The binder covered a stretch of β-sheet and its adjoining loops on the sporulation and cell division protein SsgA. A tryptophan, a cysteine and several valines formed a nonpolar patch there, bordered by polar and charged side chains.

Target sequence: MSVVEQYARAHIVSDAVIPEDAAVPVMLRYDPDADPRSVRVALPGPHEWTVARSLLEQGLRAPTAGGDVRVWPCGRVQAVVEFHSAQGVSVVQFESKALLRFLRRTYMATAPVSH

Starting minibinder, 83 residues: QSIEDYEAYDADGNLVIKGGKPVRPEVPPNKTWYIKMPGRTVPVRMELLGDGAPATVDEDLSSAEARNILRLLLMIRKLLERQ

Modelled complex:
Amino acid sequence: MSVVEQYARAHIVSDAVIPEDAAVPVMLRYDPDADPRSVRVALPGPHEWTVARSLLEQGLRAPTAGGDVRVWPCGRVQAVVEFHSAQGVSVVQFESKALLRFLRRTYMATAPVSH
Amino acid sequence: QSIEDYEAYDADGNLVIKGGKPVRPEVPPNKTWYIKMPGRTVPVRMELLGDGAPATVDEDLSSAEARNILRLLLMIRKLLERQ
């Protein structure tokens, strides 16, 4: 089984007076040999999260929470992932298509190979 | 597109955010908020940015529009958390 990696452009959203508008790269990683049920999400810096693949998939359709992660659609083409910790909440905005493409790739990586 | 062009109203139509800043120190614990942006007003259900599921927005939004709505929702959440 193959590791799936994808950078996705995302925005870390805050209510700061001078908000940052630049997208940041987020690494999405799926290693089915390590854990076929989860994905790794790495924000800039040392911030990495493990998210159930099913939580991400369900949250793209309707608001869904699991553990310290909440996923919900914001309009028809954007999705929000919230990472809750003792230090606060990181709110990350993704294009829904980028997350859907990653999920499709993870399912293709676990499918039986014909040839 | 500047957050300064956005306003948020509570379920009763009272202004709570204008020019990117809260206009009141307290807000009601509503589930529905109205976001006025250039060209339109959209409803947002905000059940959620505490223990519940997050907002629902059934509109076609640009990336910038979605981001500014999120910024306003974060401000509203902060006000609710103080209360």
């Amino acid at each position: 089984m193959s590791v799936v990696e994808q950078y996705a452009r995302a925005h870390i959203v805050s209510d700061a007076v001078i908000p940052e508008d630049a997208a940041v790269p987020v690494m999405l990683r799926y290693d089915p040999d390590a854990d076929p049920r989860s994905v790794r999400v790495a924000l800039p810096g040392p911030h990495e999260w493990t998210v159930a693949r099913s939580l991400l998939e369900q949250g793209l359709r309707a608001p869904t929470a699991g553990g310290d992660v909440r996923v919900w659609p914001c309009g028809r083409v954007q999705a929000v992932v919230e990472f809750h910790s003792a230090q606060g909440v990181s709110v990350v905005q993704f294009e829904s298509k980028a997350l859907l493409r990653f999920l499709r790739r993870t399912y293709m990586a676990t499918a039986p190979v014909s040839h | 597109q500047s957050i300064e062009d956005y306003e948020a109203y509570d379920a009763d139509g009272n202004l709570v955010i204008k020019g990117g800043k809260p206009v009141r120190p307290e807000v009601p614990p509503n589930k529905t908020w109205y976001i006025k942006m250039p060209g339109r007003t959209v409803p947002v259900r905000m059940e959620l940015l505490g223990d519940g599921a997050p907002a629902t927005v059934d509109e076609d939004l640009s990336s910038a529009e979605a981001r500014n709505i999120l910024r306003l929702l974060l401000m509203i959440r902060k006000l609710l958390e103080r209360q």

The starting design laid a helix across target Val13, Trp72, Cys74, Val80 and Val91, while the loop preceding that helix ran past target Pro63, Arg70 and Trp72. All structures and effects on binding described here were computed, so they are at best reasonable guesses and not measurements. Each trial was made from, and compared with, the best design up to that point, called the parent sequence. Mutations always refer to the binder.

## Trial 1: L61M and R71F

L61M in the loop and R71F in the helix left predicted binding about unchanged. Met61 settled against target Cys74, which the leucine had only grazed. Phe71 gave up the arginine's salt bridge to target Asp21 and hydrogen bond to the Glu20 backbone, and lay along the target loop from Ser14 to Pro19. New packing may have offset the lost polar bonds. Neither mutation was kept.

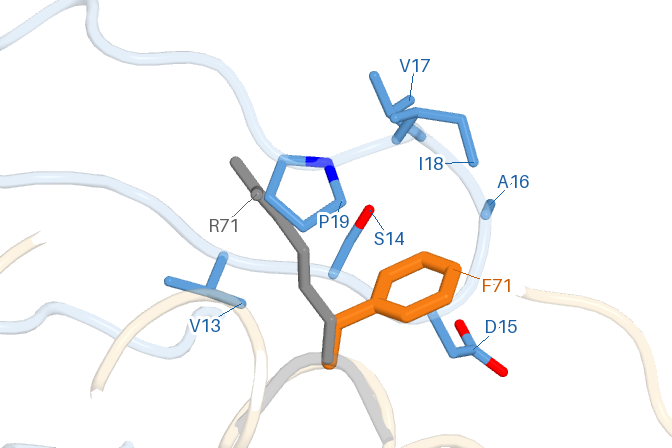
R71F beside target Val13 to Pro19, with the old side chain in gray, the new one in orange and target residues in blue. These views use one predicted model apiece and draw its polar contacts as dashes; the discussion ignores those that don't recur across predictions.

## Trial 2: P54A, S63H and K78N

Combining P54A, S63H and K78N greatly reduced predicted binding. In the loop, Ala54 kept the proline's partners. In the helix, His63 traded the serine's hydrogen bonds to target Gln93 for contacts with His11 and Glu95, and Asn78 made only a hydrogen bond to target Asp15, where lysine had formed a salt bridge. Either helix change could have been costly, but their effects were not separated.

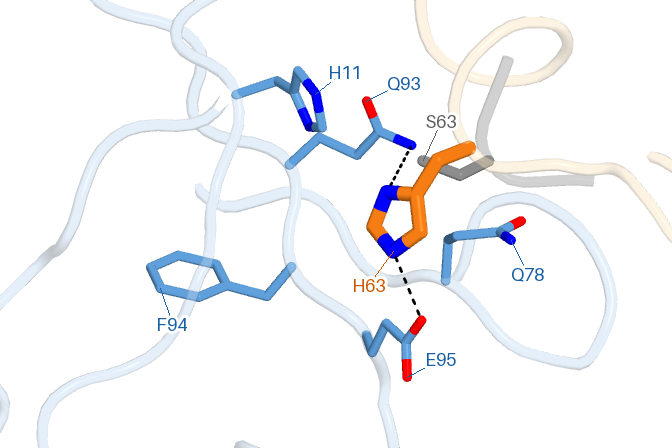
S63H with target His11, Gln78, Gln93 and Glu95.

## Trial 3: A66H

With A66H, the design was less likely to bind, by the model. The small helix residue Ala66 had rested against target Gln78. Histidine hydrogen-bonded to that glutamine and reached target Cys74, but binder Ser63 lost its backbone hydrogen bond to target Gln93, and binder Leu70 lost touch with Cys74 and Gln93. The bulky ring probably disturbed the seating of the helix.

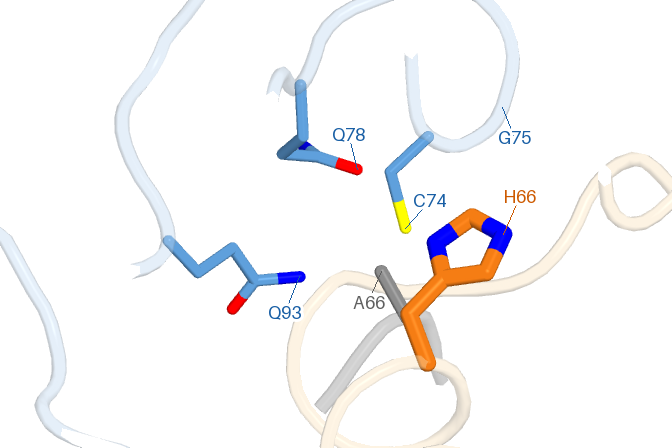
A66H among target Cys74, Gly75, Gln78 and Gln93.

## Trial 4: P54N and M75L

The pair P54N and M75L made the modelled interface deteriorate. Asn54 still lay against target Pro63 and Trp72, whereas Leu75 in the helix lost the methionine's contact with target Asp15. Removing a proline may also have loosened the binder loop, though neither mutation was tested alone.

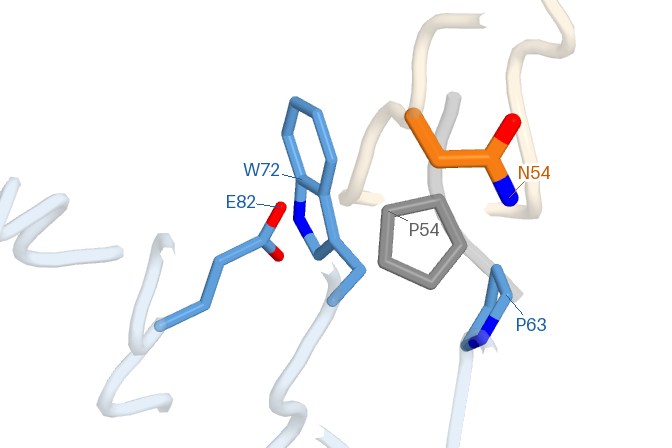
P54N near target Pro63, Trp72 and Glu82.

## Trial 5: L49K, L61G and R77V

Predicted binding fell sharply with L49K, L61G and R77V. The variant could not be placed reliably on the target, so its contacts were unknown. In the parent sequence, both loop leucines had only brushed the target, while Arg77 in the helix formed a salt bridge with target Glu82. Losing that charge pair and adding a flexible glycine were both plausible causes.

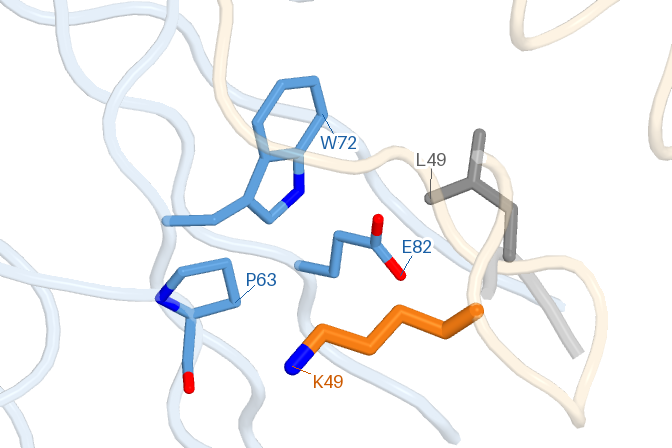
L49K, with the variant laid onto the parent's pose, near target Pro63, Trp72 and Glu82.

## Trial 6: E59S

E59S made no appreciable difference to predicted binding. Glu59 in the binder loop had made only glancing contact with target Arg76, and serine was similarly loose beside Gly75 and Arg76. The acidic side chain seemed to contribute little, and the starting design remained the parent sequence.

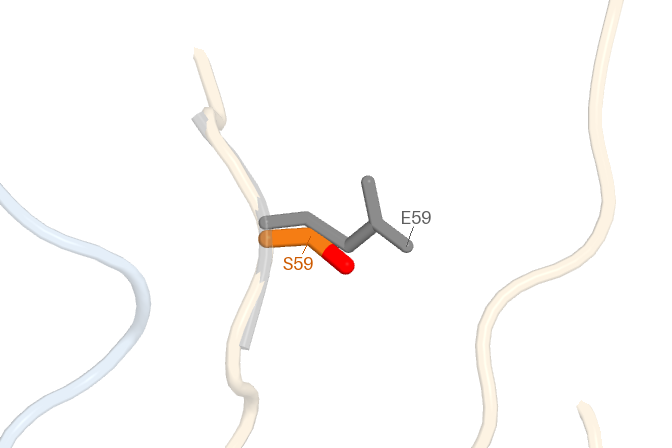
E59S, with no target residue close enough to be drawn.

## Trial 7: R71Q

On its own, R71Q reduced predicted binding. Arginine had reached from the helix to target Pro19, the Glu20 backbone and Asp21. The shorter, neutral glutamine lost these contacts and merely skimmed target Val13, Ser14 and Ala16. Read alongside trial 1, this suggested that the position needed a real grip on the target loop, whether through charge or broad aromatic packing.

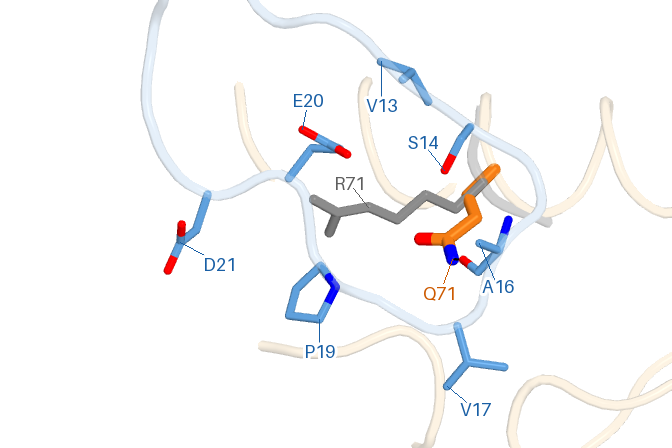
R71Q with target Val13, Ser14, Ala16, Pro19, Glu20 and Asp21.

## Trial 8: G52Q

After G52Q, the design was about as likely to bind as before, by the model. Gly52 in the loop had sat at the fringe of target Arg70, and glutamine reached target His84 instead. This peripheral contact brought no evident benefit, and the mutation was dropped.

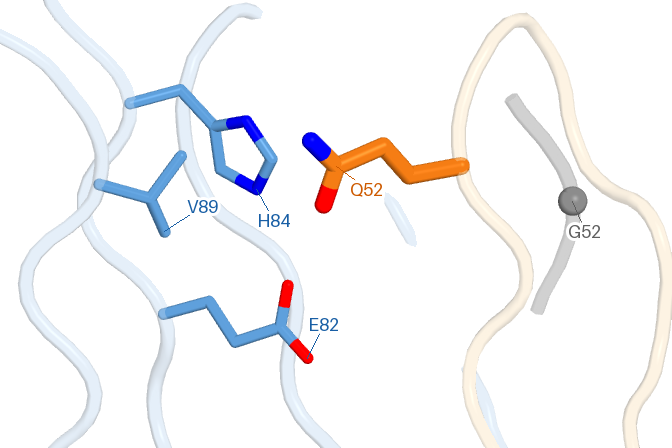
G52Q, with the old binder laid onto the new pose, near target Glu82, His84 and Val89.

## Trial 9: D51M, G52P and L73I

Combining D51M, G52P and L73I improved predicted binding. Asp51 had lacked a steady partner, whereas Met51 leaned on target Ala65. In the helix, Ile73 packed against target Trp72, which leucine had hardly reached. Pro52 made little contact but may have stiffened the loop. Added nonpolar packing was a likely explanation, although no single mutation could be credited. All three entered the parent sequence.

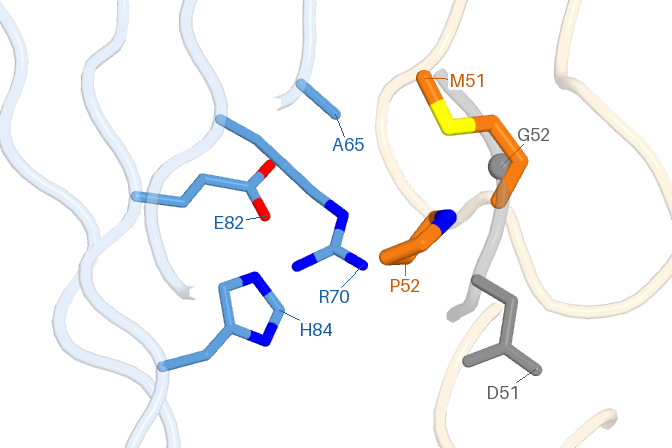
D51M and G52P with target Ala65, Arg70, Glu82 and His84.

## Trial 10: L70I

The modelled interface improved with L70I, which was carried forward. Leu70 had occupied the middle of the site, against target Val13, Trp72, Cys74, Val80 and Gln93. Isoleucine touched the same residues except Trp72, so the contacts alone did not explain the gain. Its branch lies closer to the backbone, a shape that may have fitted this part of the sheet better.

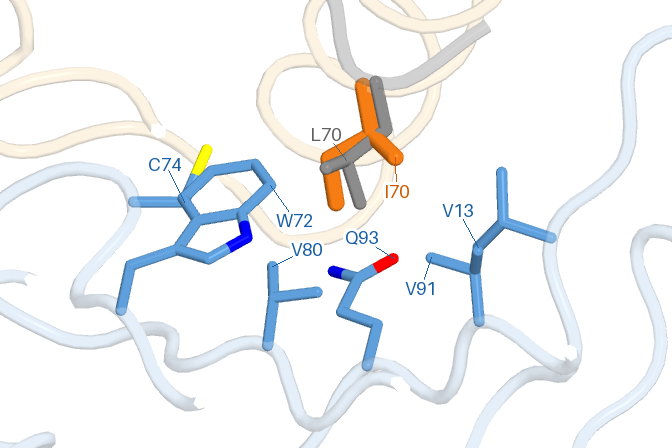
L70I among target Val13, Trp72, Cys74, Val80, Val91 and Gln93.

## Trial 11: I73V

I73V left the design less likely to bind, by the model. Valine is one carbon smaller than isoleucine and scarcely reached target Trp72. Binder Met51 also lost the contacts it had by then made with target Pro63, Thr64 and Arg70. A new salt bridge from binder Asp58 to target Arg76 did not compensate, suggesting that isoleucine's reach supported both helix and loop packing.

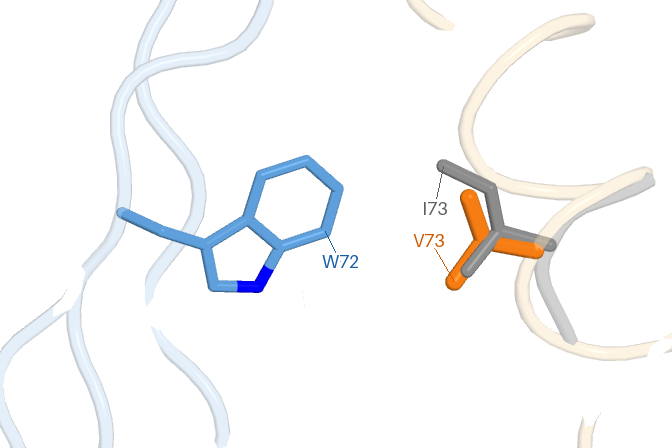
I73V beside target Trp72.

## Trial 12: L49D and A55I

Two loop mutations, L49D and A55I, together improved predicted binding and joined the parent sequence. Asp49 made a backbone hydrogen bond to target Arg70, which leucine had only grazed, and its negative charge may have suited that basic neighbour. Ala55 had no steady contact by this stage, while the larger Ile55 reached target Cys74. Binder Asp60 also came to rest on target Val77. The loop appeared better anchored, through either mutation or both.

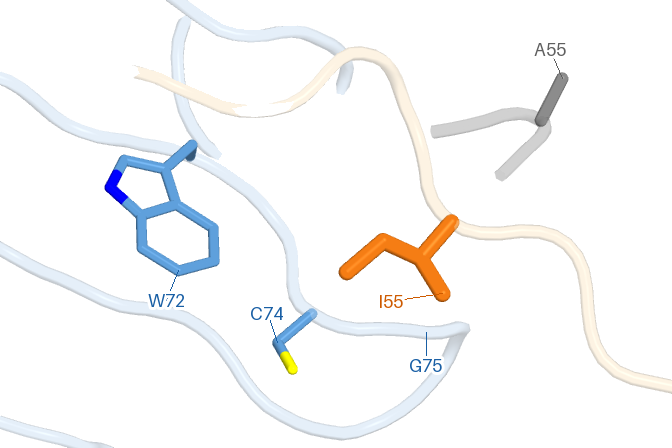
A55I, with the old binder laid onto the new pose, near target Trp72, Cys74 and Gly75.

## Trial 13: A53S

Predicted binding was reduced by A53S. Alanine and serine alike made only faint contact with target Pro63, so the contacts offered no explanation. The added hydroxyl might have altered the loop's solvation or preferred shape.

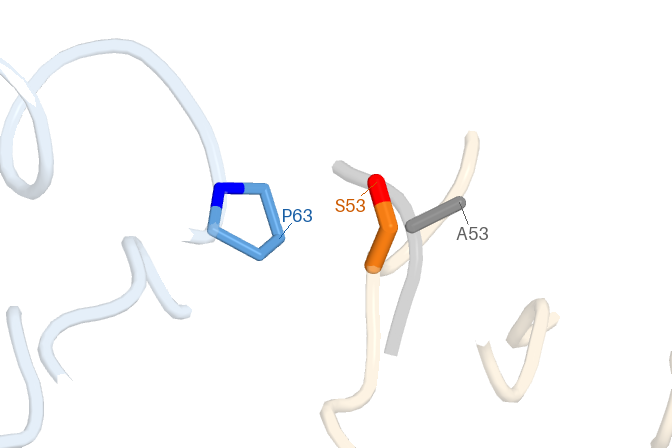
A53S beside target Pro63.

## Trial 14: I69Q

With I69Q, the modelled interface deteriorated badly. Ile69 in the helix had only skimmed target Cys74, and glutamine actually packed against it, while binder Asp60 lost its hold on target Val77. These shifts hardly accounted for so large an effect. Isoleucine may have supported the binder's own structure, or a polar amide may have been poorly suited to the edge of the nonpolar patch.

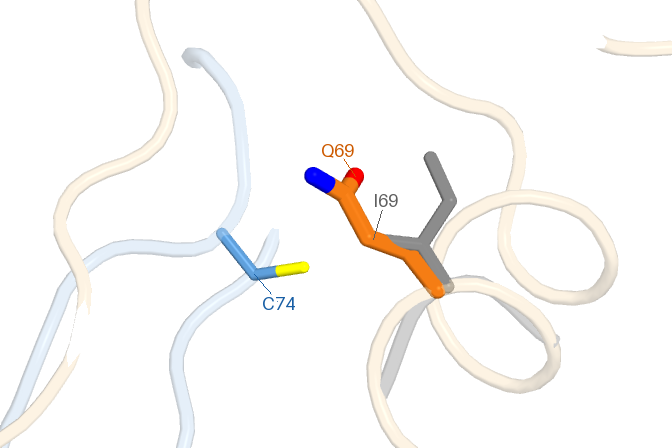
I69Q beside target Cys74.

## Trial 15: G50R, I55R and L74K

G50R, I55R and L74K made the design far less likely to bind, by the model. Neither loop arginine found a steady partner, and both the Ile55 contact with target Cys74 and the Asp49 hydrogen bond to target Arg70 disappeared. In the helix, Lys74 still touched target Val91 and gained a salt bridge to Asp15, but replaced leucine's packing on Val13 with a hydrogen bond to its backbone. Positive charges near nonpolar surface and target Arg70 probably cost more than the new bonds returned.

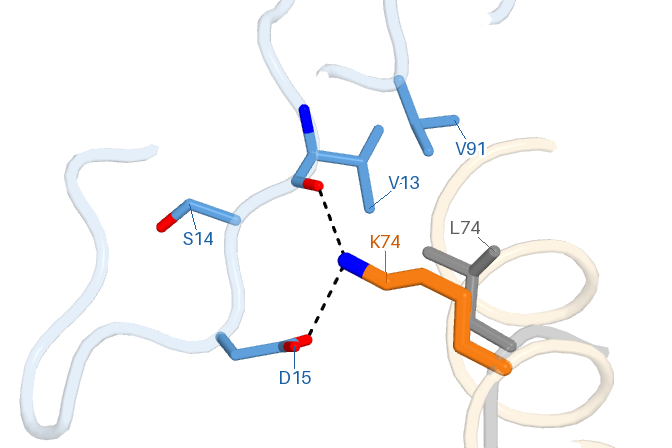
L74K with target Val13, Ser14, Asp15 and Val91.

## Trial 16: M51D, I70L and I73L

Restoring three starting residues through M51D, I70L and I73L greatly reduced predicted binding. Met51 had spread across target Pro63, Thr64, Arg70 and Trp72, whereas aspartate held only Arg70, albeit with a salt bridge. Leu73 lost target Trp72, and Leu70 kept the same partners as isoleucine. Binder Asp49 and Ile55 also lost their contacts. The result agreed with trials 9 to 11, without showing which reversal cost most.

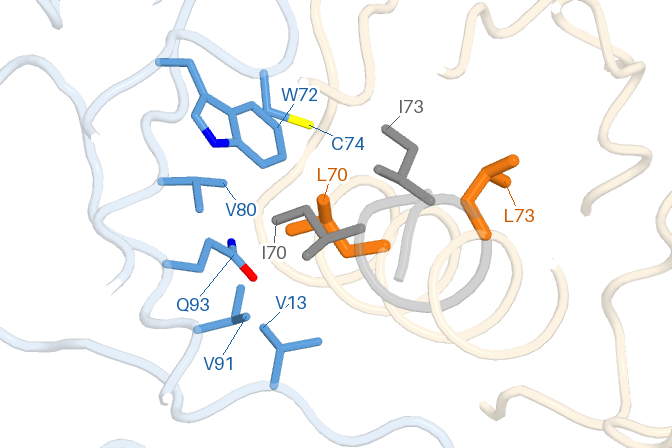
I70L and I73L with target Val13, Trp72, Cys74, Val80, Val91 and Gln93.

## The final design and what the target wanted

The best design came from trial 12 and carried L49D, D51M, G52P, A55I, L70I and L73I. Its predicted binding was far better than that of the starting design, and its interface was modelled with confidence.

Final sequence: QSIEDYEAYDADGNLVIKGGKPVRPEVPPNKTWYIKMPGRTVPVRMELDGMPAPITVDEDLSSAEARNIIRLILMIRKLLERQ

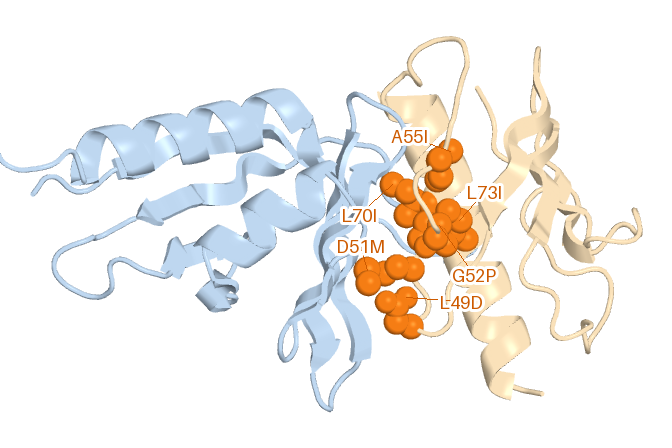
The final complex, with the target in pale blue, the binder in pale orange and side chains that differ from the start as orange spheres.

The predictions favored a nonpolar helix face over the target's sheet, with binder Ile70 at the centre, Ile73 against target Trp72, and Leu74 on target Val13 and Val91. Shape mattered, since single mutations showed isoleucine preferred to leucine at position 70 and to valine at 73. In the loop, they favored sizeable nonpolar residues, Met51 by target Pro63 and Trp72 and Ile55 on target Cys74, along with binder Asp49 and Pro52, although this evidence came from combined mutations.

Around that centre, the favored design kept polar pairs: binder Ser63 with target Gln93, Arg67 with target His11 and Asp21, Arg77 with target Glu82, Lys78 with target Asp15, and Asp60 with target Arg76. The predictions also preferred alanine at binder positions 53 and 66, isoleucine at 69, and arginine over glutamine at 71. They argued against crowding the helix at position 66 and against putting polar or positively charged side chains on or beside the nonpolar patch, even where these added a hydrogen bond or salt bridge.